A binder for this site has to cover greasy side chains on helices and strands without stranding the charged and polar groups among them away from water. The target is a putative quinol monooxygenase from Stappia, possibly just one domain of it, and the binder is a nanobody. All structures and binding effects here are computed predictions, not measurements.

Target: MTARPVPAPSPIPVEAPLPYTLVNIFTPTGGTADRLLDVQMQEMARMNEAAAEAGWLGNEVYWASDSSCLVVITRFTDAMAAANWRATPDFAAHLERIAPLIARVDSIPVELIASHSAQRG

Starting nanobody: EVQLVESGGGLVQPGGSLRLSCAASGFTFSDYDMAWFRQAPGKEREGVSGIDTSVGVTYYADSVKGRFTISSDNAKNTVYLQMNSLRPEDTAVYYCARVAFVTGFGLSPLFAKYWGKGTLVTVSS

Structure prediction before any mutation:
Amino acid sequence: MTARPVPAPSPIPVEAPLPYTLVNIFTPTGGTADRLLDVQMQEMARMNEAAAEAGWLGNEVYWASDSSCLVVITRFTDAMAAANWRATPDFAAHLERIAPLIARVDSIPVELIASHSAQRG
Amino acid sequence: EVQLVESGGGLVQPGGSLRLSCAASGFTFSDYDMAWFRQAPGKEREGVSGIDTSVGVTYYADSVKGRFTISSDNAKNTVYLQMNSLRPEDTAVYYCARVAFVTGFGLSPLFAKYWGKGTLVTVSS
Repeated sequence: MTARPVPAPSPIPVEAPLPYTLVNIFTPTGGTADRLLDVQMQEMARMNEAAAEAGWLGNEVYWASDSSCLVVITRFTDAMAAANWRATPDFAAHLERIAPLIARVDSIPVELIASHSAQRG
Repeated sequence: EVQLVESGGGLVQPGGSLRLSCAASGFTFSDYDMAWFRQAPGKEREGVSGIDTSVGVTYYADSVKGRFTISSDNAKNTVYLQMNSLRPEDTAVYYCARVAFVTGFGLSPLFAKYWGKGTLVTVSS
């Protein structure tokens, strides 16, 4: 049997609809950073199915390297999906659970301007 | 620099009307949600009304539903609060804010990163 050829990498499709992307920045209240992360993880597990049904596409969760904030990059099918999700009781319950742990939250809509990838081999 | 400038406050009798305006600058207005908060003497700042400027979802506190109307004019980077049927308990300094998001269930000062300096509304006989 001959070895199977390695498939060429597929180009990233440029025709796919661009998601509506938000960079959410949560500033913890003093001493709550680890708990904020734990609650965020628990809440994603709790809300995942309902959020996905409303058009949520997923998120990526980061700490700032100085621990000053939790950065959540979240994506929706469009702006209406995000607005509709924010109108649900599940989202309201989420805000109630995180509110004691944060000093503020900011939400910044962003647009993909460019995507660059290193190429190897 | 983000700037939010309120105007339209004043003295009005019970049952009267006022229209507040908030002129915004320093950011892409249609990308961000806007809200009105108020603070009466000796009380905490509370959410009054909010609007998602891109899709038009609105929020109203129960105490103002049916009397207040929030709207935006994206061409003028301005959000408005039409206040009708004013009551003495509406007396407060009213603040415009840029908020992280508007929901149908609540509006917390924790959502506001930028605030105006406020405009005083006094409802008195």

Numbering is sequential along each chain, with no antibody scheme. Mutations are always in the nanobody, whose binding loops are CDR1, CDR2 and CDR3. Each round modifies the running best and is compared with it.

## Round 1: The start of CDR3

What does R98N/T103W do, given that R98 grazes the target's D106 and T103 rests against its F91?

The variant ranks worse and is dropped. It cannot be placed reliably on the target. Tryptophan may crowd the interface, or losing arginine may unsettle the loop, but the two effects cannot be separated.

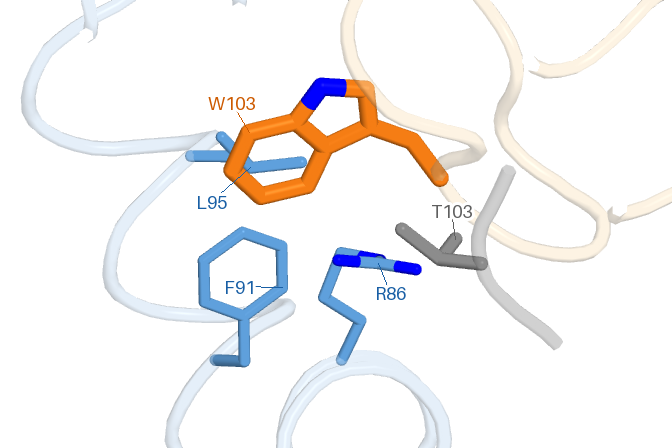
T103W laid onto the starting pose near target R86, F91 and L95, with the old side chain gray, the new one orange and target residues blue. Here and below, any dashes link polar atoms that lie close in one sampled model; only those that persist from model to model count as bonds in the text.

## Round 2: A ring in CDR1

D31 lies against the target's strand residue P109. How does D31Y fare?

Computed binding holds level, so the starting design stays. Tyrosine trades the proline contact for a hydrogen bond to target E111, apparently an even exchange.

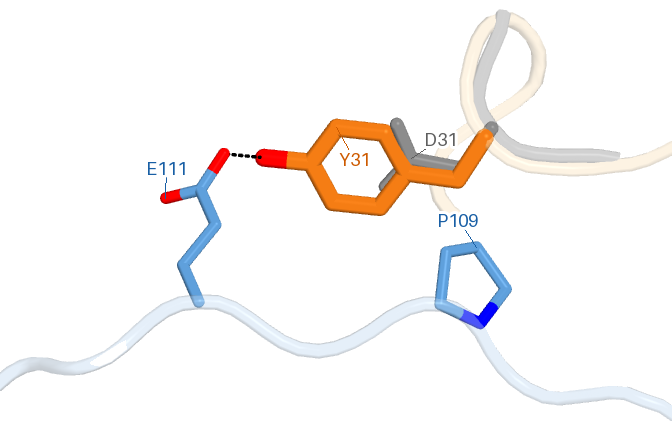
D31Y with target P109 and E111.

## Round 3: Leucine at 105

In CDR3, F105 covers the target's A87, T88, P89 and A92. What happens with F105L?

The mutation is expected to hurt and is discarded. No dependable pose emerges. Leucine is also hydrophobic, so this patch of small residues probably favors the broad, flat face of a ring.

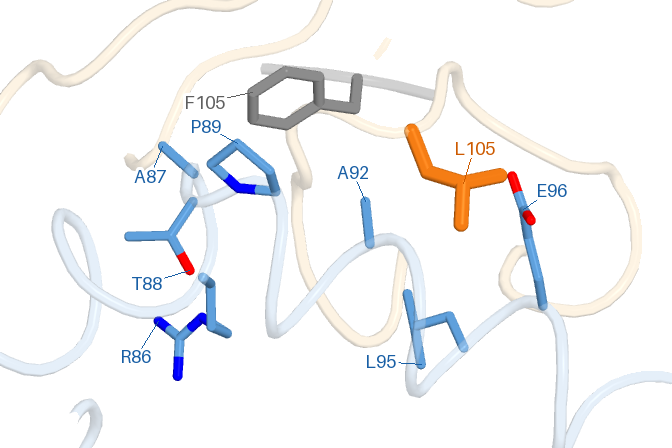
F105L with target R86, A87, T88, P89, A92, L95 and E96.

## Round 4: Length in CDR2

S54 only brushes the target's helix residue A79. What comes of S54R?

Computed binding goes up, making this the running best. Arginine settles against A79 and reaches target Y20. Its long side chain likely covers surface that serine cannot reach.

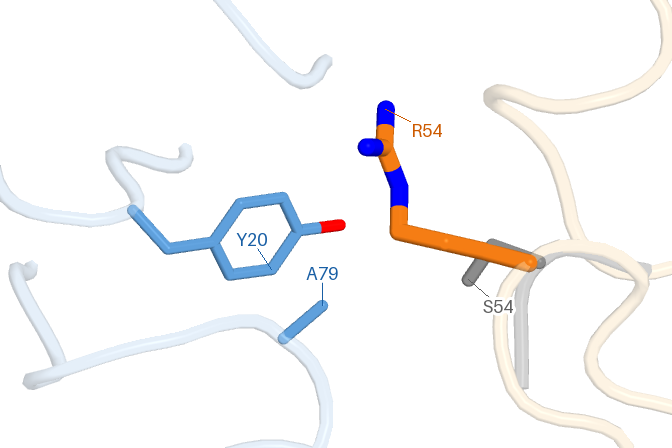
S54R with target Y20 and A79.

## Round 5: CDR2 and CDR3 together

D52 forms a salt bridge with target R86, and V55 touches target A79 and M80. F101 meets the target's R86, F91 and V105, while L110 touches its A99 and pairs backbones with its V105. Where does D52E/V55I/F101M/L110R rank?

It ranks about the same and is not kept. The pose shifts: E52 loses the salt bridge, and the binder's A100 leaves the target strand. Meanwhile I55 meets target M80, A83 and N84, M101 meets R86, F91 and L95, and R110 hydrogen-bonds to the A99 backbone. Gains and losses seem to cancel.

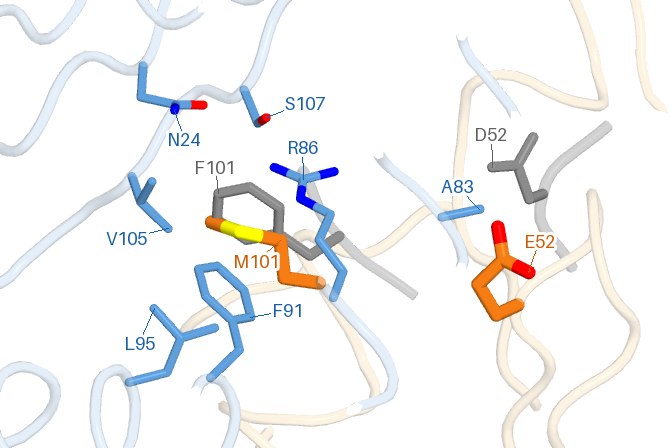
F101M and D52E with target residues including A83, R86, F91 and L95.

## Round 6: Tyrosine at 105

How does F105Y affect the ring that covers target A87, T88, P89 and A92?

The ranking is essentially unchanged, and phenylalanine stays. Tyrosine covers the same patch and adds a hydrogen bond to the A87 backbone. That bond may only repay the cost of taking the hydroxyl out of water.

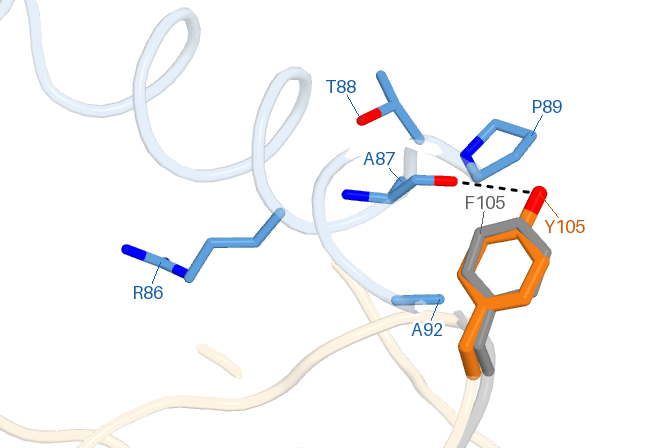
F105Y with target R86, A87, T88, P89 and A92.

## Round 7: A charge reversal

K113 in CDR3 makes a salt bridge with target D106. What follows from K113E?

The design ranks better and becomes the running best. Glutamate still touches D106, now with like charges close together, and hydrogen-bonds to the backbone of target S107. That bond may contribute, but the contacts do not fully explain the gain.

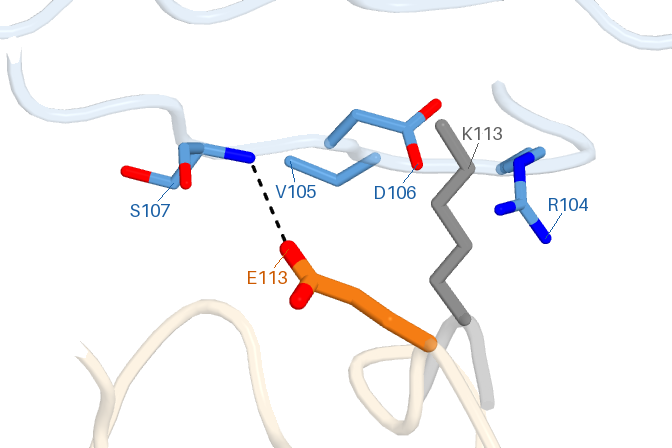
K113E with target R104, V105, D106 and S107.

## Round 8: CDR1 and CDR3 together

D33 pairs with target R86, and G104 has no lasting contact. F105 covers the target's T88, P89 and A92, and F111 its L95 and V105. What is the effect of D33E/G104S/F105Y/F111M?

Computed binding goes down, and the set is rejected. E33 keeps the salt bridge, S104 skims A87 and Y105 covers the usual patch, but M111 hardly reaches L95 and V105. The binder's R54 also leaves target Y20. Looser hydrophobic packing is a plausible cause, though no mutation is isolated.

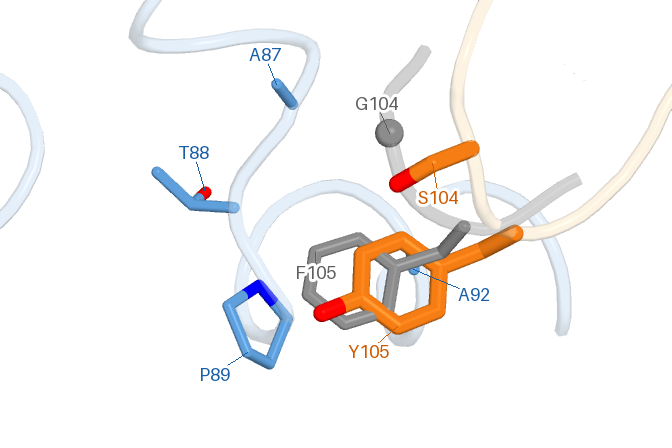
F105Y and G104S with target A87, T88, P89 and A92.

## Round 9: Isoleucine at 32

Y32 in CDR1 leans on target P109. How does Y32I compare?

It ranks worse, so tyrosine remains. Isoleucine makes no consistent contact with the target. Aromatic rings sit well against proline, and the shorter, branched side chain probably falls short.

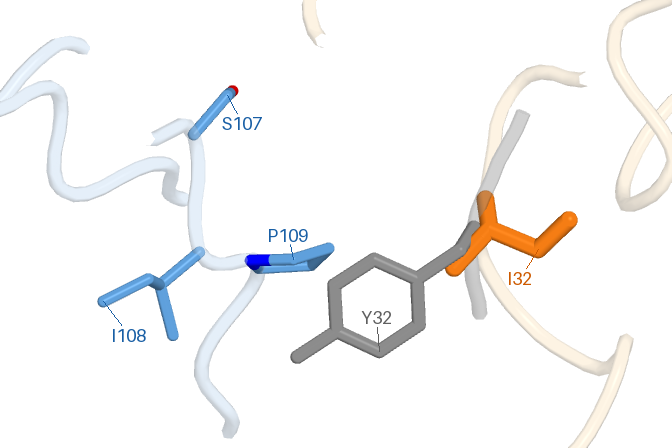
Y32I with target S107, I108 and P109.

## Round 10: A hydroxyl at 111

The binder's F111 lies between the target's helix residue L95 and strand residue V105. What does F111Y bring?

This mutation is expected to help and joins the running best. Tyrosine keeps both contacts, adds target I102 and hydrogen-bonds to the L95 backbone, while the binder's F101 gains target N24. The hydroxyl likely anchors the ring without sacrificing its packing.

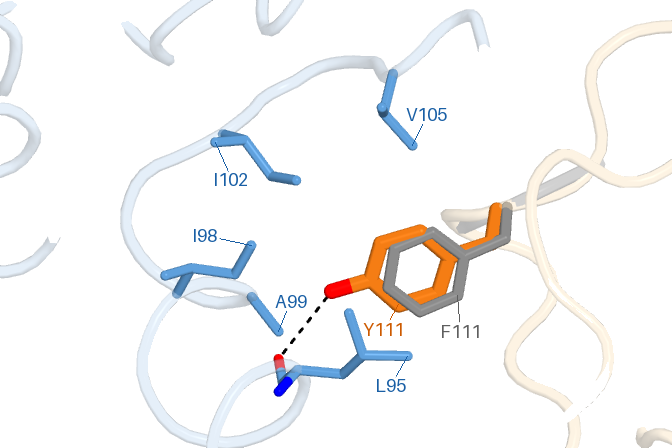
F111Y with target L95, I98, A99, I102 and V105.

## Round 11: An acid at 103

What happens when T103E replaces the threonine resting on target F91?

The variant ranks worse and is set aside. E103 leaves F91 for target A87 and a salt bridge with R86. The binder's F105 loses A87 and T88, and its F101 loses N24, so the new ion pair seems to come at the expense of neighboring packing.

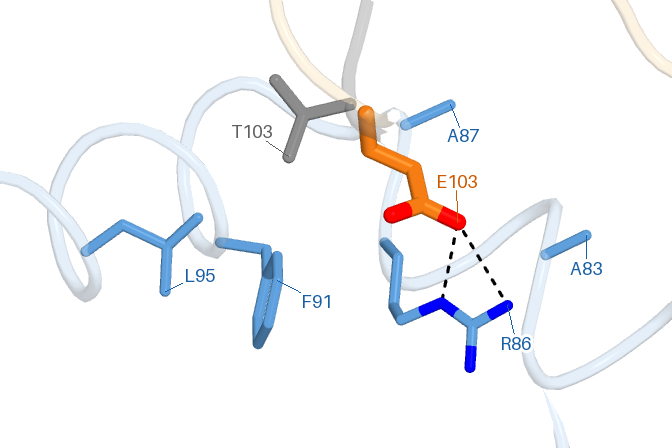
T103E with target A83, R86, A87, F91 and L95.

## Round 12: CDR2 and position 113

D52 now just skims target A83 and R86, R54 touches A79, and V55 touches A79 and M80. E113 lies by target D106, hydrogen-bonded to R104 and S107. How does D52I/R54W/V55I/E113Q do?

Computed binding falls, and the running best stands. The new CDR2 residues all touch the target helix, but Q113 loses both hydrogen bonds and only grazes the strand. That loss may matter, though the other mutations could share the blame.

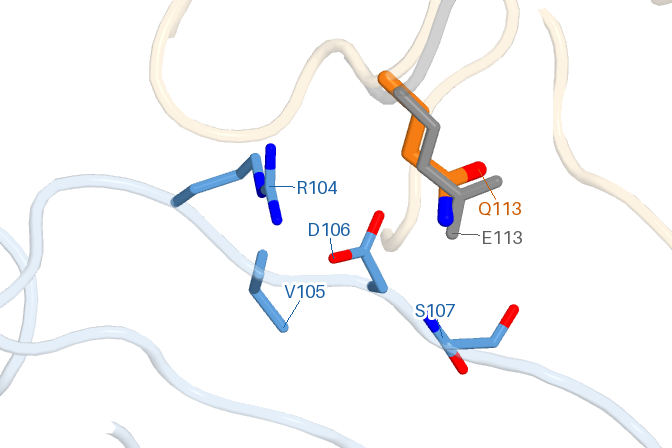
E113Q with target R104, V105, D106 and S107.

## Round 13: Two tyrosines

Y32 touches target P109, while Y111 contacts target L95, I102 and V105 and bonds to the L95 backbone. What does Y32R/Y111F change?

The pair is expected to hurt and is not adopted. R32 keeps P109 and hydrogen-bonds to the target's S107 backbone, but F111 gives up its hydrogen bond and I102. This fits round 10, although arginine's share is unknown.

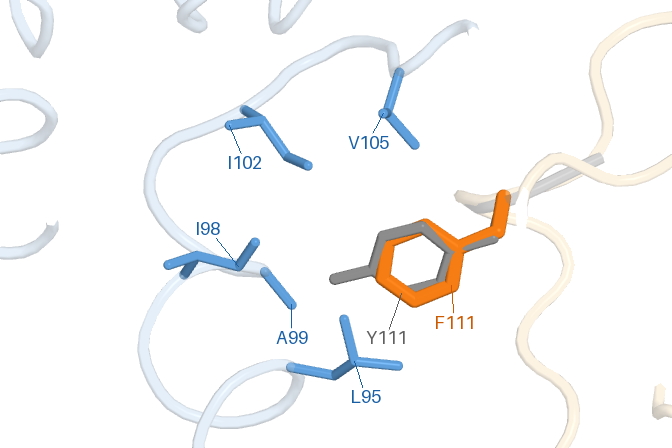
Y111F with target L95, I98, A99, I102 and V105.

## Round 14: Two phenylalanines

F101 nestles among the target's N24, R86, F91, L95, V105 and S107, and F105 spans its A87, T88, P89 and A92. What results from F101W/F105I?

The design ranks worse and is abandoned. W101 reaches target F26 but leaves N24 and S107, I105 retains only A92, and the binder's Y111 loses its hydrogen bond. Removing the ring at 105 echoes round 3, and the bulkier tryptophan may also displace its neighbors.

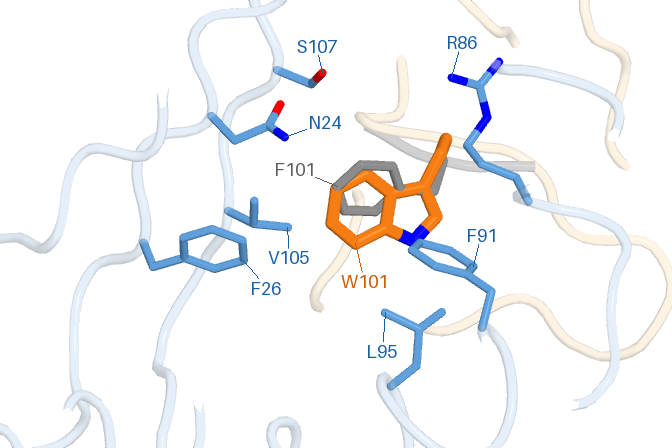
F101W with target N24, F26, R86, F91, L95, V105 and S107.

## Round 15: Positions 103 and 105

With T103 against target F91 and F105 over the A87 to A92 patch, how does T103E/F105Y perform?

Computed binding rises, and both mutations carry forward. E103 now lies along target F91, A92 and L95 without bridging to R86, while Y105 keeps the whole patch. T103E alone ranked worse and F105Y was neutral in an earlier design, so the two appear to cooperate, perhaps by letting the loop sit differently.

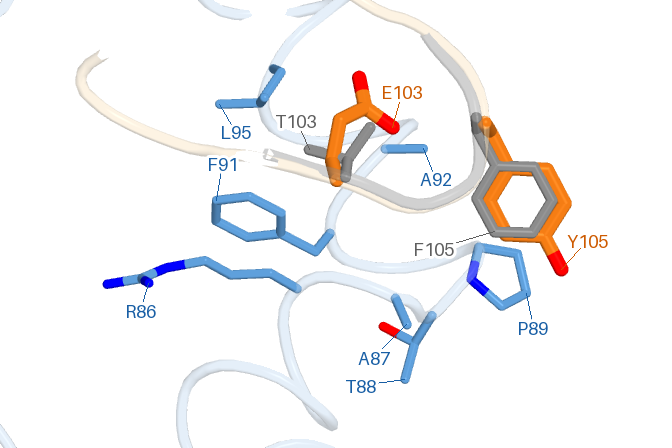
F105Y and T103E with target R86, A87, T88, P89, F91, A92 and L95.

## Round 16: Across all three loops

D31 touches target P109, R54 touches Y20 and A79, V57 touches A83, and G104 pairs backbones with R86. What does D31S/R54K/V57M/G104S yield?

It ranks better and takes over as the running best. S31 touches the target only lightly, K54 keeps arginine's partners, M57 extends to R86, and S104 takes over A87 from the binder's Y105. Target R86 also gains a salt bridge from D52 and a hydrogen bond from the V102 backbone. Fuller engagement of R86 may explain the result, but no single mutation can be credited.

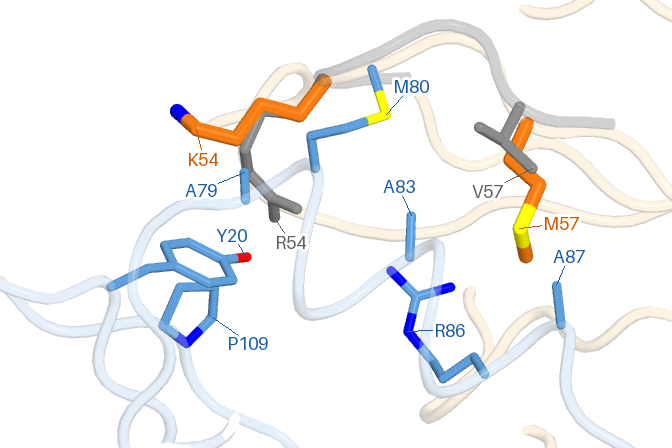
R54K and V57M with target Y20, A79, M80, A83, R86, A87 and P109.

## Round 17: Larger rings

D52 pairs with target R86, and Y111 bonds to the target's L95 backbone while touching L95, I102 and V105. How does D52Y/Y111W turn out?

Computed binding drops, so neither is kept. Y52 touches A83 and R86 without a salt bridge, and the binder's M57 and V102 lose R86. W111 adds target A99 but lacks the hydrogen bond. The extra bulk apparently fails to make up for these losses.

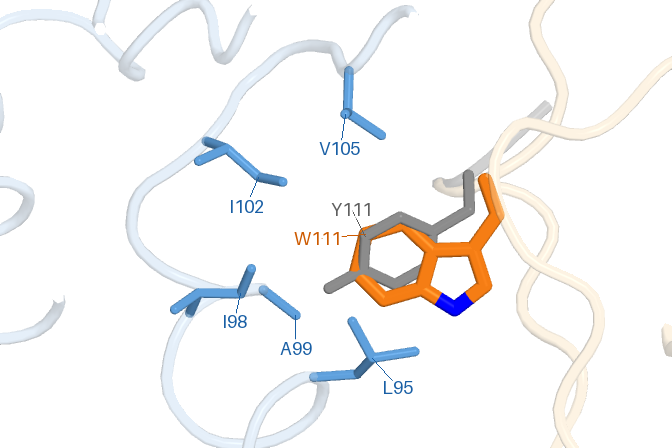
Y111W with target L95, I98, A99, I102 and V105.

## What this target wants

The overall best is the round 16 design, D31S/S54K/V57M/T103E/G104S/F105Y/F111Y/K113E. It ranks far better than the start, and its interface is predicted with confidence.

Final nanobody: EVQLVESGGGLVQPGGSLRLSCAASGFTFSSYDMAWFRQAPGKEREGVSGIDTKVGMTYYADSVKGRFTISSDNAKNTVYLQMNSLRPEDTAVYYCARVAFVESYGLSPLYAEYWGKGTLVTVSS

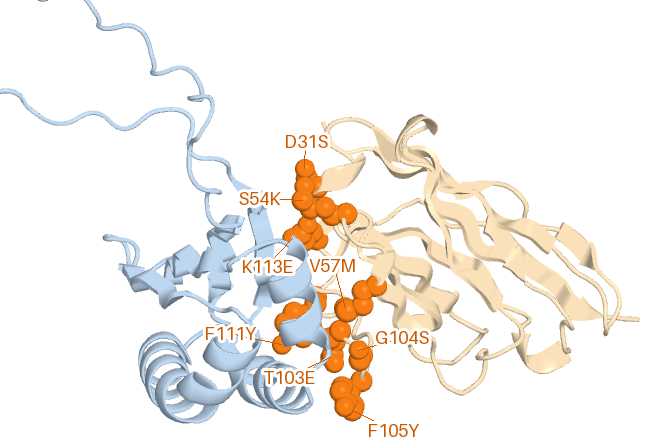
The final complex, with the target pale blue, the binder pale orange and side chains that differ from the start as orange spheres.

The predictions favor an interface carried by aromatic rings in CDR3. F101 fills the space among the target's R86, F91, L95 and V105. Binder position 105 needs a ring over target P89 and A92, and position 111 does best with tyrosine, which combines packing with a bond to the L95 backbone.

Around this core, the models favor Y32 against target P109, a long basic residue at 54 reaching target Y20, and glutamate at 113 bonding to the target's S107 backbone. In the best design, the binder's D33 and D52 balance the charge of target R86.

The predictions argue against aliphatic replacements for the rings at 32 and 105, and against glutamate at 103 without tyrosine at 105. Tryptophan appears only in variants that rank worse, though always alongside other mutations. A salt bridge that costs nearby packing is also best avoided.